# Reading a Binder Interface Round by Round: The TNase-like Domain Protein

The target is a TNase-like domain-containing protein from Chitinibacteraceae.

Target sequence: MLAAGQSLQGTVVGIADGDTITLLDADRREYRLRLAFIDAPEKAQPYGNAAKQHLSDRVYRRTVDAEVVDVDRYRRGVALVRLDGEDINHAQVKAGLAWHYTRYADKQPRGDFDAYTAAQQAARDGRLGLWQQPGAEPPWDFRRNKRTAE

Starting binder sequence: SFLDKYGLSDDKVRKYFRTLDKMVRLFKSGKLSYDAADFWGDDLMEELGVNSEEFADKFFERFNELVDQ

The two are predicted to dock like this:
Amino acid sequence: MLAAGQSLQGTVVGIADGDTITLLDADRREYRLRLAFIDAPEKAQPYGNAAKQHLSDRVYRRTVDAEVVDVDRYRRGVALVRLDGEDINHAQVKAGLAWHYTRYADKQPRGDFDAYTAAQQAARDGRLGLWQQPGAEPPWDFRRNKRTAE
Amino acid sequence: SFLDKYGLSDDKVRKYFRTLDKMVRLFKSGKLSYDAADFWGDDLMEELGVNSEEFADKFFERFNELVDQ
């Protein structure tokens, strides 16, 4: 059972989208992890598949470290994921393939908050990934608008 | 009988179950993410006018049960 504060190490055996992975540890336990403090475009949004592919290219079949900061209502580990010391959550934002998700900022260390804010601004200024779109729609607005249209 | 505790109108009870069924179908077909399920479920709780963690937990508990079938 996952718990907040838990550290994991394992191989990435699945990529569901630009902020969701499946990890297999040395004991053959699977963990579904949601990358903390970021929000990637939905599959149906522009750049949804690009965000998934970028994450896959970086971490699929690689051994990563994950720090679980929360466990959500779906029993996913909400986690900071590192590959060879690199913050993968930050890398998605830096590439313009996820938003810095500030709704839960009070659980985010201040240094990380500042780094993610800067990475998002730099990606936006460089027109990287999703920032090539005029008026890019955040995923949380897309989800709400999709429900209203349904 | 759980929903009876909250005094929902017949229309709100129907909305509860129709939304739940729709979310399960869309999730199982790959058209609804967990993140989207969060937003839809939380919007439903607000629409029903029930500000109860127990009420929300029961909805999502049932969602989780149905998607695992």

Every complex and every binding effect described here was computed from modelled structures; none was measured.

## Helix 4 and the outer edge of helix 3

Round 1 was the replacement F60A. F60 sat on helix 4 of the binder, with its aromatic ring against R73 and Y74 of the target. Binding of the binder after F60A is predicted to be better than that of the parent, which here was the starting design. A60 still touched the target's R73 and Y74, only with much less side chain. Elsewhere, the side chain of the binder's K22 gained hydrogen bonds to the backbone of the target's K146 and R147, while D38 of the binder lost its salt bridge with the target's R73. A likely reason for the gain is that a small residue fitted this spot more easily than a bulky ring. A60 was carried forward into the new parent.

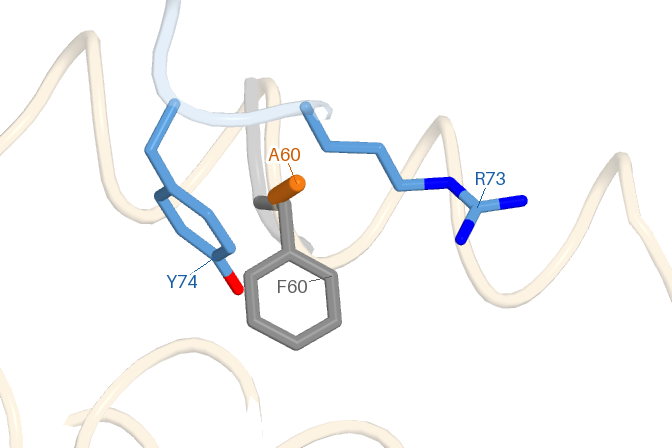
Close-up of F60A beside the target's R73 and Y74, with the old side chain in gray, the new one in orange and the target's residues in blue. Dashes in these pictures mark polar contacts in a single prediction; the description keeps to bonds found in a majority of the models.

Round 2 was D42E, on helix 3 of the binder. In the parent, D42 formed a salt bridge with the target's R103. One would expect the D42E variant, compared with the parent, to bind the target about as tightly. E42 kept the salt bridge with the target's R103. The two side chains carry the same negative charge and differ by one carbon in length, which probably explains why so little changed. The parent stayed as it was, with D42.

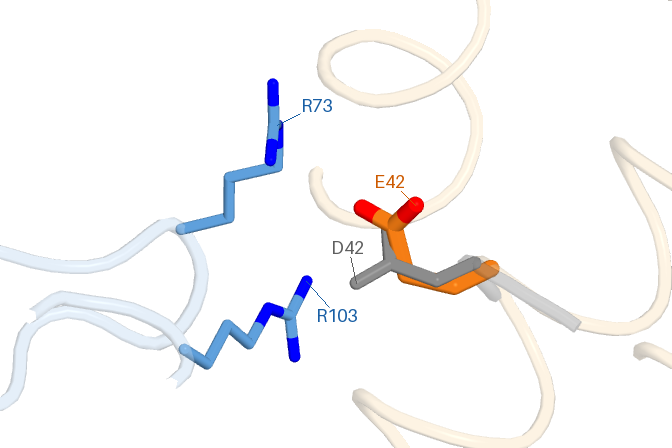
Close-up of D42E in the binder, with the target's R73 and R103.

## The loop before helix 3, and the first turn of that helix

Round 3 made two replacements in the binder's loop, K31G and L32K. The backbone of K31 had hydrogen-bonded to the target's K146, and L32 had only grazed that same residue. Scored K31G with L32K. Verdict: a large predicted loss of binding. G31 was left with a slight touch on the target's R32. K32 found a good deal: salt bridges with the target's D17, D19 and E42, though it also came near the positive charge of the target's R143. Meanwhile two neighbours in the binder lost hydrogen bonds, S33 to the target's E42 and Y34 to the target's R32. The new salt bridges may not have paid for that disturbed loop, but the pair was never split, so neither replacement can be blamed alone. Both were dropped.

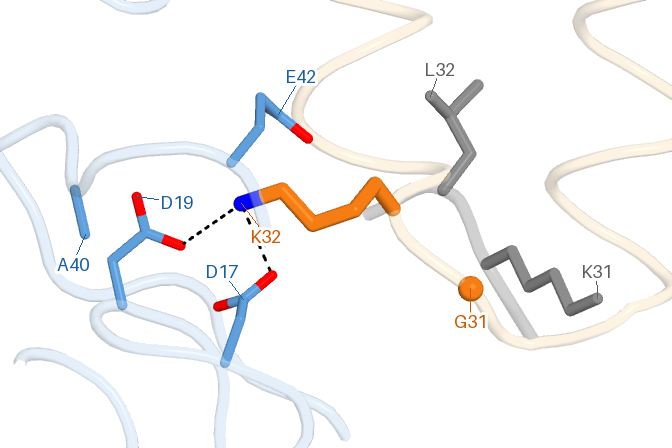
Close-up of K31G and L32K, with the old binder laid onto the new pose and the target's D17, D19, A40 and E42 drawn.

Round 4 was Y34F, at the start of helix 3 in the binder. Y34 lay against R32, Y74 and R76 of the target and also hydrogen-bonded to that R32. So, the Y34F variant versus the parent: the two are predicted to bind about the same. F34 rested on the same three target residues without the hydrogen bond, and D68 of the binder picked up a salt bridge with the target's R75. The aromatic ring probably does most of the work here, with the hydroxyl adding little. Y34 stayed in the parent.

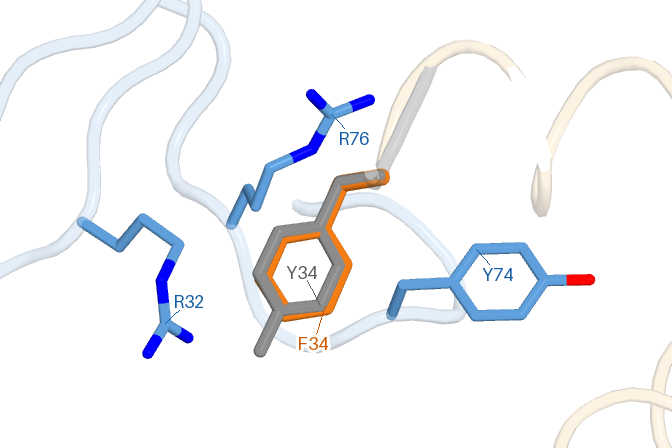
Close-up of Y34F in the binder, with the target's R32, Y74 and R76.

## The middle of helix 3

Round 5 joined G41L to D42E, side by side on helix 3 of the binder. G41 had no lasting contact with the target, and D42 again held the target's R103 in a salt bridge. G41L with D42E in the binder is expected to raise affinity for the target. L41 just reached the target's R73 and Y74, and E42 kept the salt bridge with R103. Around them, D35 of the binder came to rest against the target's R143, and D38 gained a hydrogen bond to the target's Y74. Since D42E alone had made little difference in round 2, the leucine probably matters to the gain, perhaps by adding a modest nonpolar surface; whether it would do so without E42 was not tried. Both replacements were carried forward.

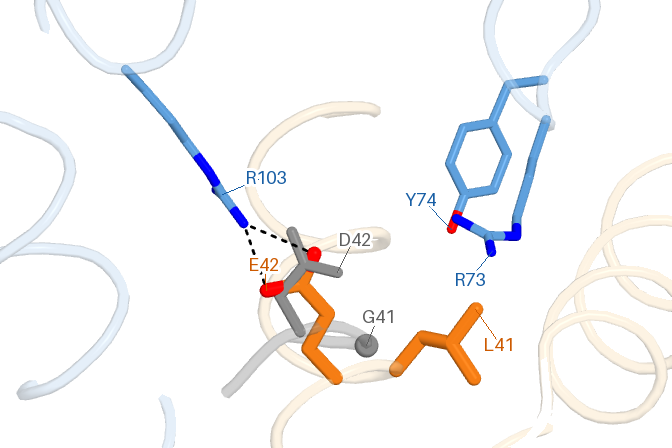
Close-up of G41L and D42E in the binder, with the target's R73, Y74 and R103.

Round 6 changed four binder residues at once: K22Y on helix 2, and D35Y, F39Q and W40E on helix 3. K22 had both a salt bridge with the target's E150 and a side-chain hydrogen bond to that residue's backbone. D35 formed salt bridges with the target's R34, R76 and R143, while lying close to three acids of the target, D19, D39 and E42. F39 covered the target's R143 and R144, and W40 covered R147 and E150. Binding of the binder after these four replacements is predicted to be far worse than that of the parent. Y22 moved onto the target's R147, and Y35 onto the target's R34, I38 and Y101. Q39 hydrogen-bonded to the target's R143 and to the backbone of W140, and E40 made a salt bridge with the target's R147. Several of these contacts look respectable, and they do not show which replacement did the damage. All four were dropped.

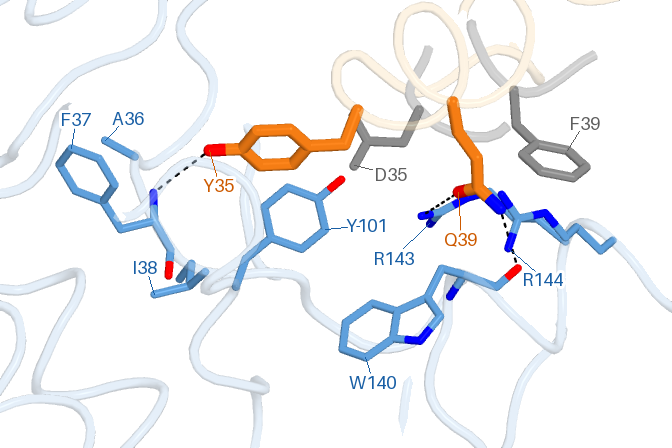
Close-up of D35Y and F39Q in the binder, with the target's A36, F37, I38, Y101, W140, R143 and R144.

Round 7 returned to one of those positions with D35N alone. D35 was still the helix 3 acid described above, paired with three arginines of the target and crowded by three of its acids. One would expect the D35N variant, compared with the parent, to bind the target about as tightly. N35 gave up the salt bridges and hydrogen-bonded to the target's D19 and R76 instead. A neutral side chain loses the attraction to the arginines but also the repulsion from the acids, and the two may roughly cancel. The parent kept D35.

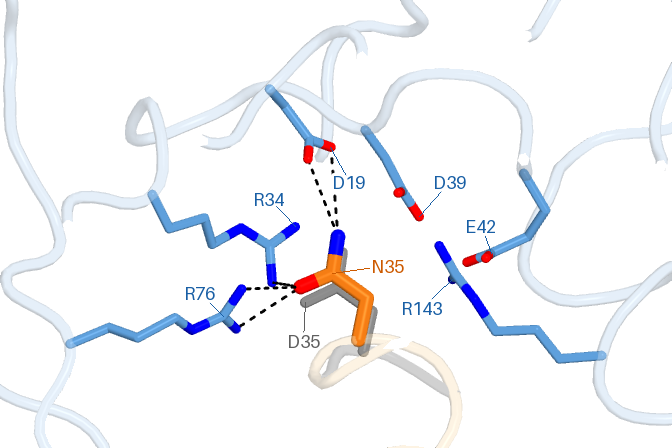
Close-up of D35N in the binder, with the target's D19, R34, D39, E42, R76 and R143.

Round 8 paired Y34Q with E47A, one at each end of helix 3 in the binder. Y34 had its ring on the target's R32, Y74 and R76 and its hydrogen bond to R32; E47 had a salt bridge with the target's R147. Scored Y34Q with E47A. Verdict: a large predicted loss. Q34 still lay against the target's Y74 and R76 but no longer met R32, and A47 touched nothing on the target. Set beside the mild result of Y34F, this suggests that position 34 needs an aromatic ring, although the lost charge at 47 may also have contributed. Neither replacement was kept.

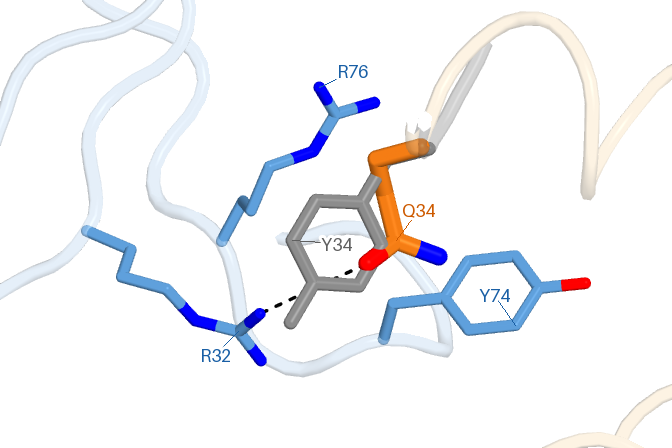
Close-up of Y34Q in the binder, with the target's R32, Y74 and R76.

## Helix 4 beside the target's R73, and position 39

Round 9 was N64L, on helix 4 of the binder. The side chain of N64 hydrogen-bonded to the backbone of the target's R73 and also lay against the target's Y74. So, the N64L variant versus the parent: they are predicted to bind about the same. L64 lost the hydrogen bond, stayed on the target's Y74 and added contact with R75. Extra nonpolar contact may have made up for the missing polar one. The parent kept N64.

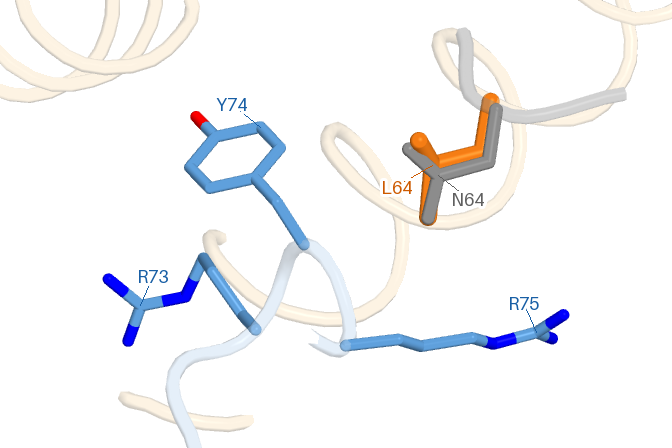
Close-up of N64L in the binder, with the target's R73, Y74 and R75.

Round 10 was F39D, back on helix 3 of the binder. F39 had its ring against the target's R143 and R144. F39D in the binder is expected to raise affinity for the target. D39 of the binder formed salt bridges with the target's R103 and R143, and the binder's D38 regained one with the target's R73. There were costs too: D35 lost its salt bridge with the target's R143, and K22 its hydrogen bond to the backbone of E150. Among so many charged neighbours, a charged side chain may simply suit this spot better than a greasy ring. D39 was carried forward.

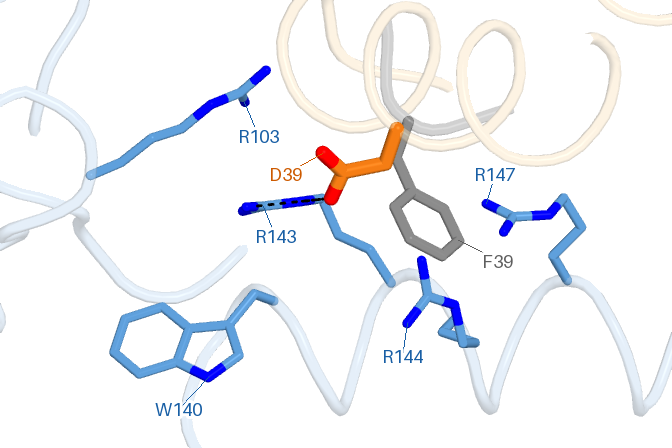
Close-up of F39D in the binder, with the target's R103, W140, R143, R144 and R147.

## Helix 2, away from the contact surface

Round 11 was D10E, on helix 2 of the binder, where D10 made no lasting contact with the target. Binding of the binder after D10E is predicted to be on par with that of the parent. E10 touched nothing on the target either. Some contacts shifted elsewhere, with K22 returning to the target's E150 and D38 losing its salt bridge with the target's R73. A swap of one acid for another, away from the interface, would be expected to matter little. The parent kept D10.

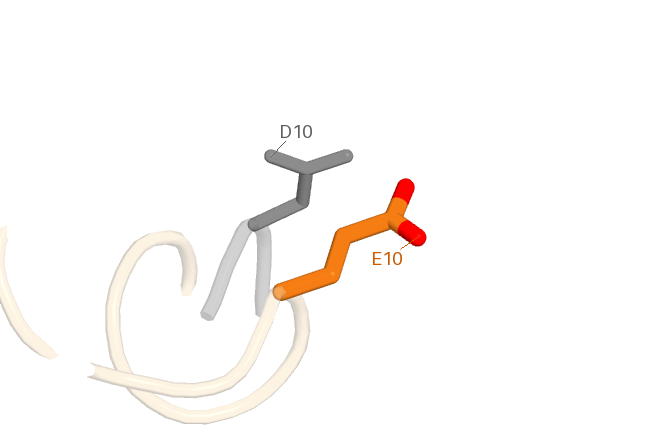
Close-up of D10E in the binder, with no target residue close enough to be drawn.

## Helix 3 and its partners on helix 4

Round 12 was L41W, at the helix 3 position where leucine had lightly met the target's R73 and Y74. One would expect the L41W variant, compared with the parent, to bind the target much more weakly. W41 made only a light contact with the target's Y74. Nearby, D38 of the binder lost its salt bridge with the target's R73, and A60 came away from Y74. The large ring system was probably too big for this place and disturbed its neighbours. L41 stayed.

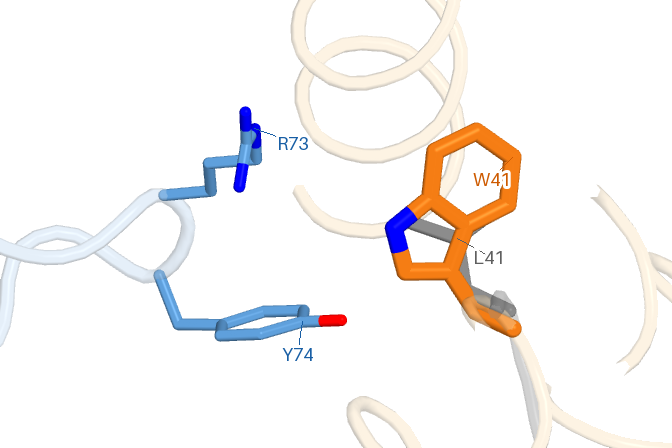
Close-up of L41W in the binder, with the target's R73 and Y74.

Round 13 combined D39E on helix 3 with F63S on helix 4. D39 of the binder held the target's R103 and R143 in salt bridges, and F63 lay against the target's Y74. Scored D39E with F63S. Verdict: a large predicted loss. E39 kept R143 but not R103, and S63 reached nothing on the target. The binder's D38 also lost its contact with the target's Y74. Serine is too small and polar to replace a phenylalanine ring against a tyrosine, which may be the main cost, but D39E was not tested apart from it. Both were dropped.

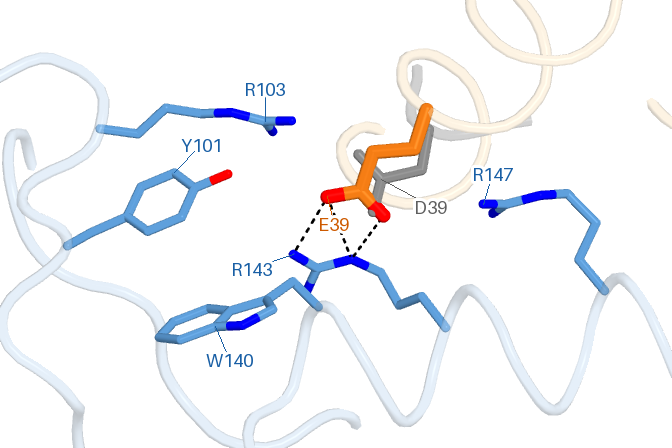
Close-up of D39E in the binder, with the target's Y101, R103, W140, R143 and R147.

Round 14 was A60E, on helix 4, at the position changed in round 1. A60 rested on the target's R73 and Y74. A60E in the binder is expected to lower affinity for the target by a large margin. E60 stayed against both residues, yet no salt bridge with the target's R73 appeared, despite the opposite charges. The binder's D38 lost its hydrogen bond to the target's Y74, and N64 its contact there. As with phenylalanine, the longer side chain may crowd a spot that suits alanine. A60 stayed.

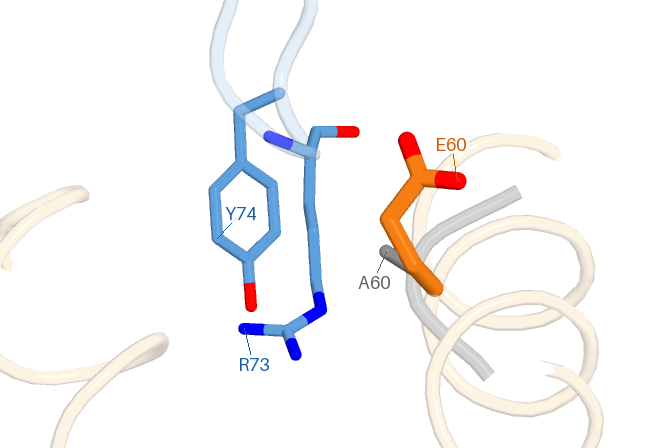
Close-up of A60E in the binder, with the target's R73 and Y74.

## From the loop to helix 4

Round 15 made four replacements in the binder: L26I on helix 2, S33M in the loop, and E53R and F63I on helix 4. L26 had no lasting contact with the target. S33 hydrogen-bonded to the target's E42, E53 made a salt bridge with the target's R73, and F63 lay against the target's Y74. So, the four-replacement variant versus the parent: the variant is predicted to bind far more weakly. The whole binder shifted on the target. I26 and R53 had no lasting contact, M33 only brushed the target's R76, and I63 remained on Y74. Turning E53 into a positive residue near the target's R73 replaces attraction with repulsion, one plausible cost among several that this round cannot separate. None of the four was kept.

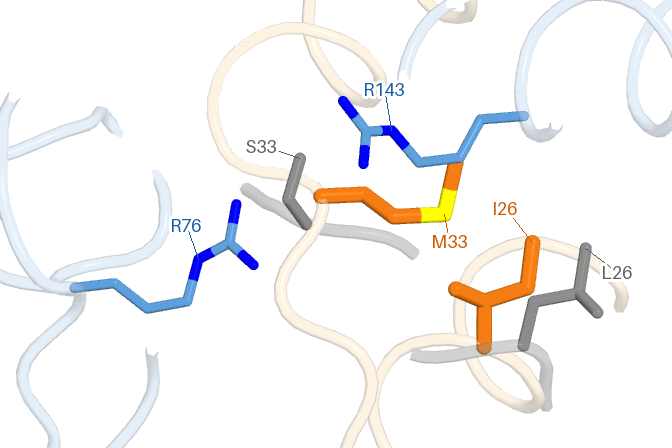
Close-up of L26I and S33M, with the old binder laid onto the new pose and the target's R76 and R143 drawn.

Round 16 paired L41F on helix 3 with E53D on helix 4. L41 made its light contact with the target's R73 and Y74, and E53 its salt bridge with R73. Binding of the binder after L41F and E53D is predicted to be far worse than that of the parent. D53 kept the salt bridge. F41 touched only the target's Y74, and, as with tryptophan in round 12, the binder's D38 lost its salt bridge with R73 and A60 came away from Y74. The shared pattern hints that an aromatic ring at 41 is too bulky, though E53D cannot be cleared. The parent was unchanged.

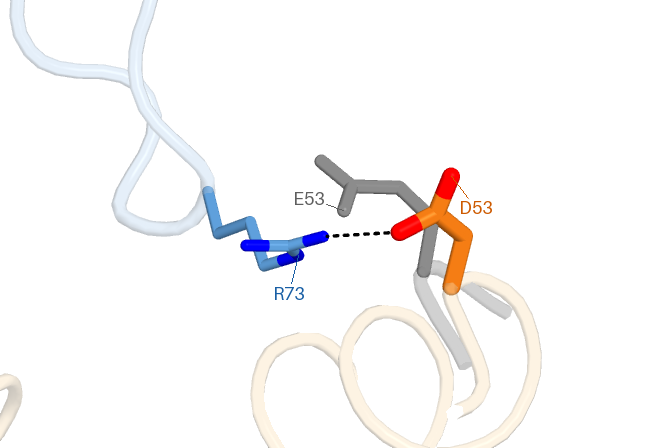
Close-up of E53D in the binder, with the target's R73.

Round 17 paired E53G with A60I, both on helix 4 of the binder. E53 again had its salt bridge with the target's R73, and A60 its place against R73 and Y74. One would expect the E53G and A60I variant, compared with the parent, to bind the target much more weakly. G53 could do no more than brush R73, while I60 still covered both target residues. The lost charge at 53 and the added bulk at 60 are both reasonable suspects, and the pairing leaves them tangled. Both were dropped.

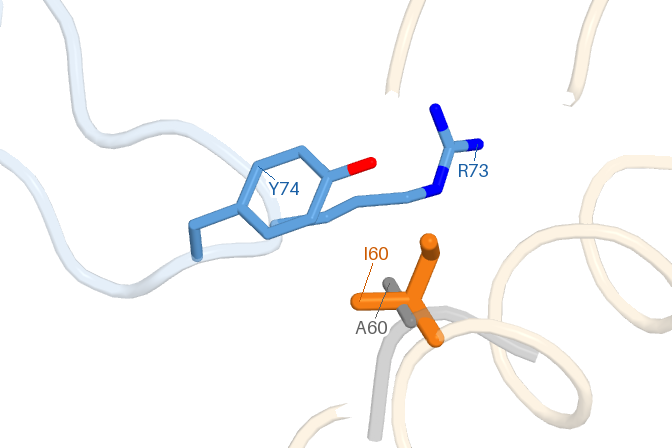
Close-up of A60I in the binder, with the target's R73 and Y74.

Round 18 took S33M by itself. S33, in the loop before helix 3, hydrogen-bonded to the target's E42. Scored S33M. Verdict: a large predicted loss. M33 lightly touched the target's A16 and D17 instead. Methionine's nonpolar side chain cannot replace serine's hydrogen bond to an acid, which is the likeliest reason. This also shows that S33M alone could have cost round 15 dearly. S33 stayed.

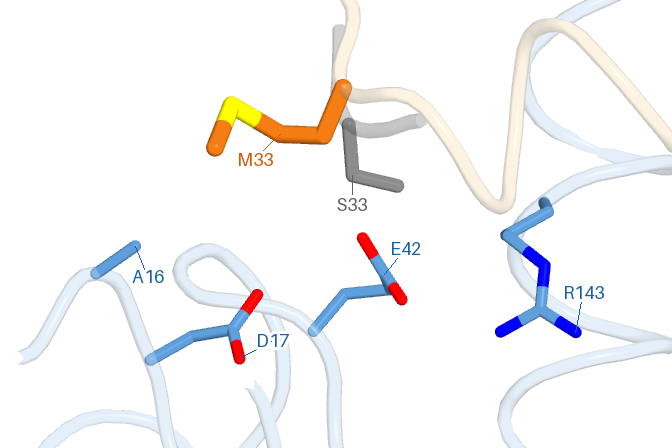
Close-up of S33M in the binder, with the target's A16, D17, E42 and R143.

Round 19 made four replacements in the binder: D10E, D21N and F27L on helix 2, and D39R on helix 3. The three helix 2 residues had no lasting contact with the target, whereas D39 had salt bridges with the target's R103 and R143. So, the four-replacement variant versus the parent: the variant is predicted to bind more tightly. E10, N21 and L27 still made no lasting contact. R39 lay along the target's R143 and R144, close to the like charge of R144, and salt bridges were lost from the binder's D38 to R103 and from its D43 to R144. These contacts do not explain the gain. D10E alone had changed little, and the other three were not tried separately. All four were carried forward.

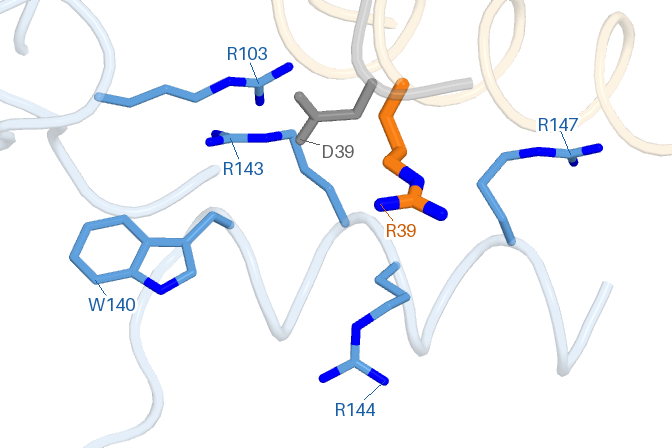
Close-up of D39R in the binder, with the target's R103, W140, R143, R144 and R147.

The round 19 design was the best overall, and it is predicted to bind far more tightly than the starting binder.

Final binder sequence: SFLDKYGLSEDKVRKYFRTLNKMVRLLKSGKLSYDAADRWLEDLMEELGVNSEEFADKFAERFNELVDQ

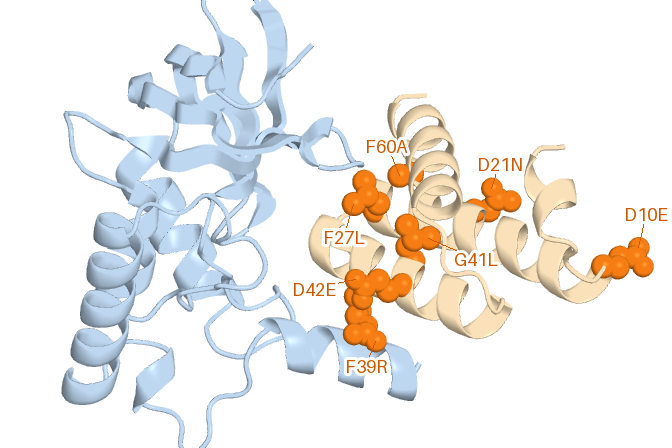
The whole final complex, with the target in pale blue, the binder in pale orange and the side chains that differ from the start shown as orange spheres.

## What this target wants from a binder

The target offers a surface rich in arginines, with Y74 among them and a few acids close by. The predictions favor meeting it mainly with helices 3 and 4 and the loop between helices 2 and 3.

In that loop, they favor a small polar residue at 33, where serine hydrogen-bonds to the target's E42 and methionine did badly even alone. At 34 they favor an aromatic ring: tyrosine and phenylalanine were equivalent, while glutamine failed in company with E47A. At 35, aspartate and asparagine did equally well, so a full charge there seems optional.

Along helix 3, leucine is the best residue tried at 41. Tryptophan was costly alone, and phenylalanine was costly alongside E53D, so large rings are best avoided. Either acid serves at 42, facing the target's R103. Position 39 gives no simple charge rule: aspartate improved on phenylalanine, and arginine then arrived with a further gain that it shared with three other replacements. D38 and D43 also meet the target's arginines in the final model, but neither was ever replaced.

On helix 4, the predictions favor alanine at 60, since phenylalanine and glutamate fared worse there, as did isoleucine when paired with E53G. Keeping an acid at 53, across from the target's R73, and phenylalanine at 63, against Y74, is sensible but less certain, because every change at those positions came with others. Position 64 is more forgiving, accepting asparagine or leucine.

The broader lesson is that a new contact is not always a gain. Lysine at 32 came with three salt bridges in a variant that lost heavily, and glutamate at 60 kept its neighbours and still did badly. For this target, the predictions favor side chains that fit the space and leave the surrounding contacts undisturbed.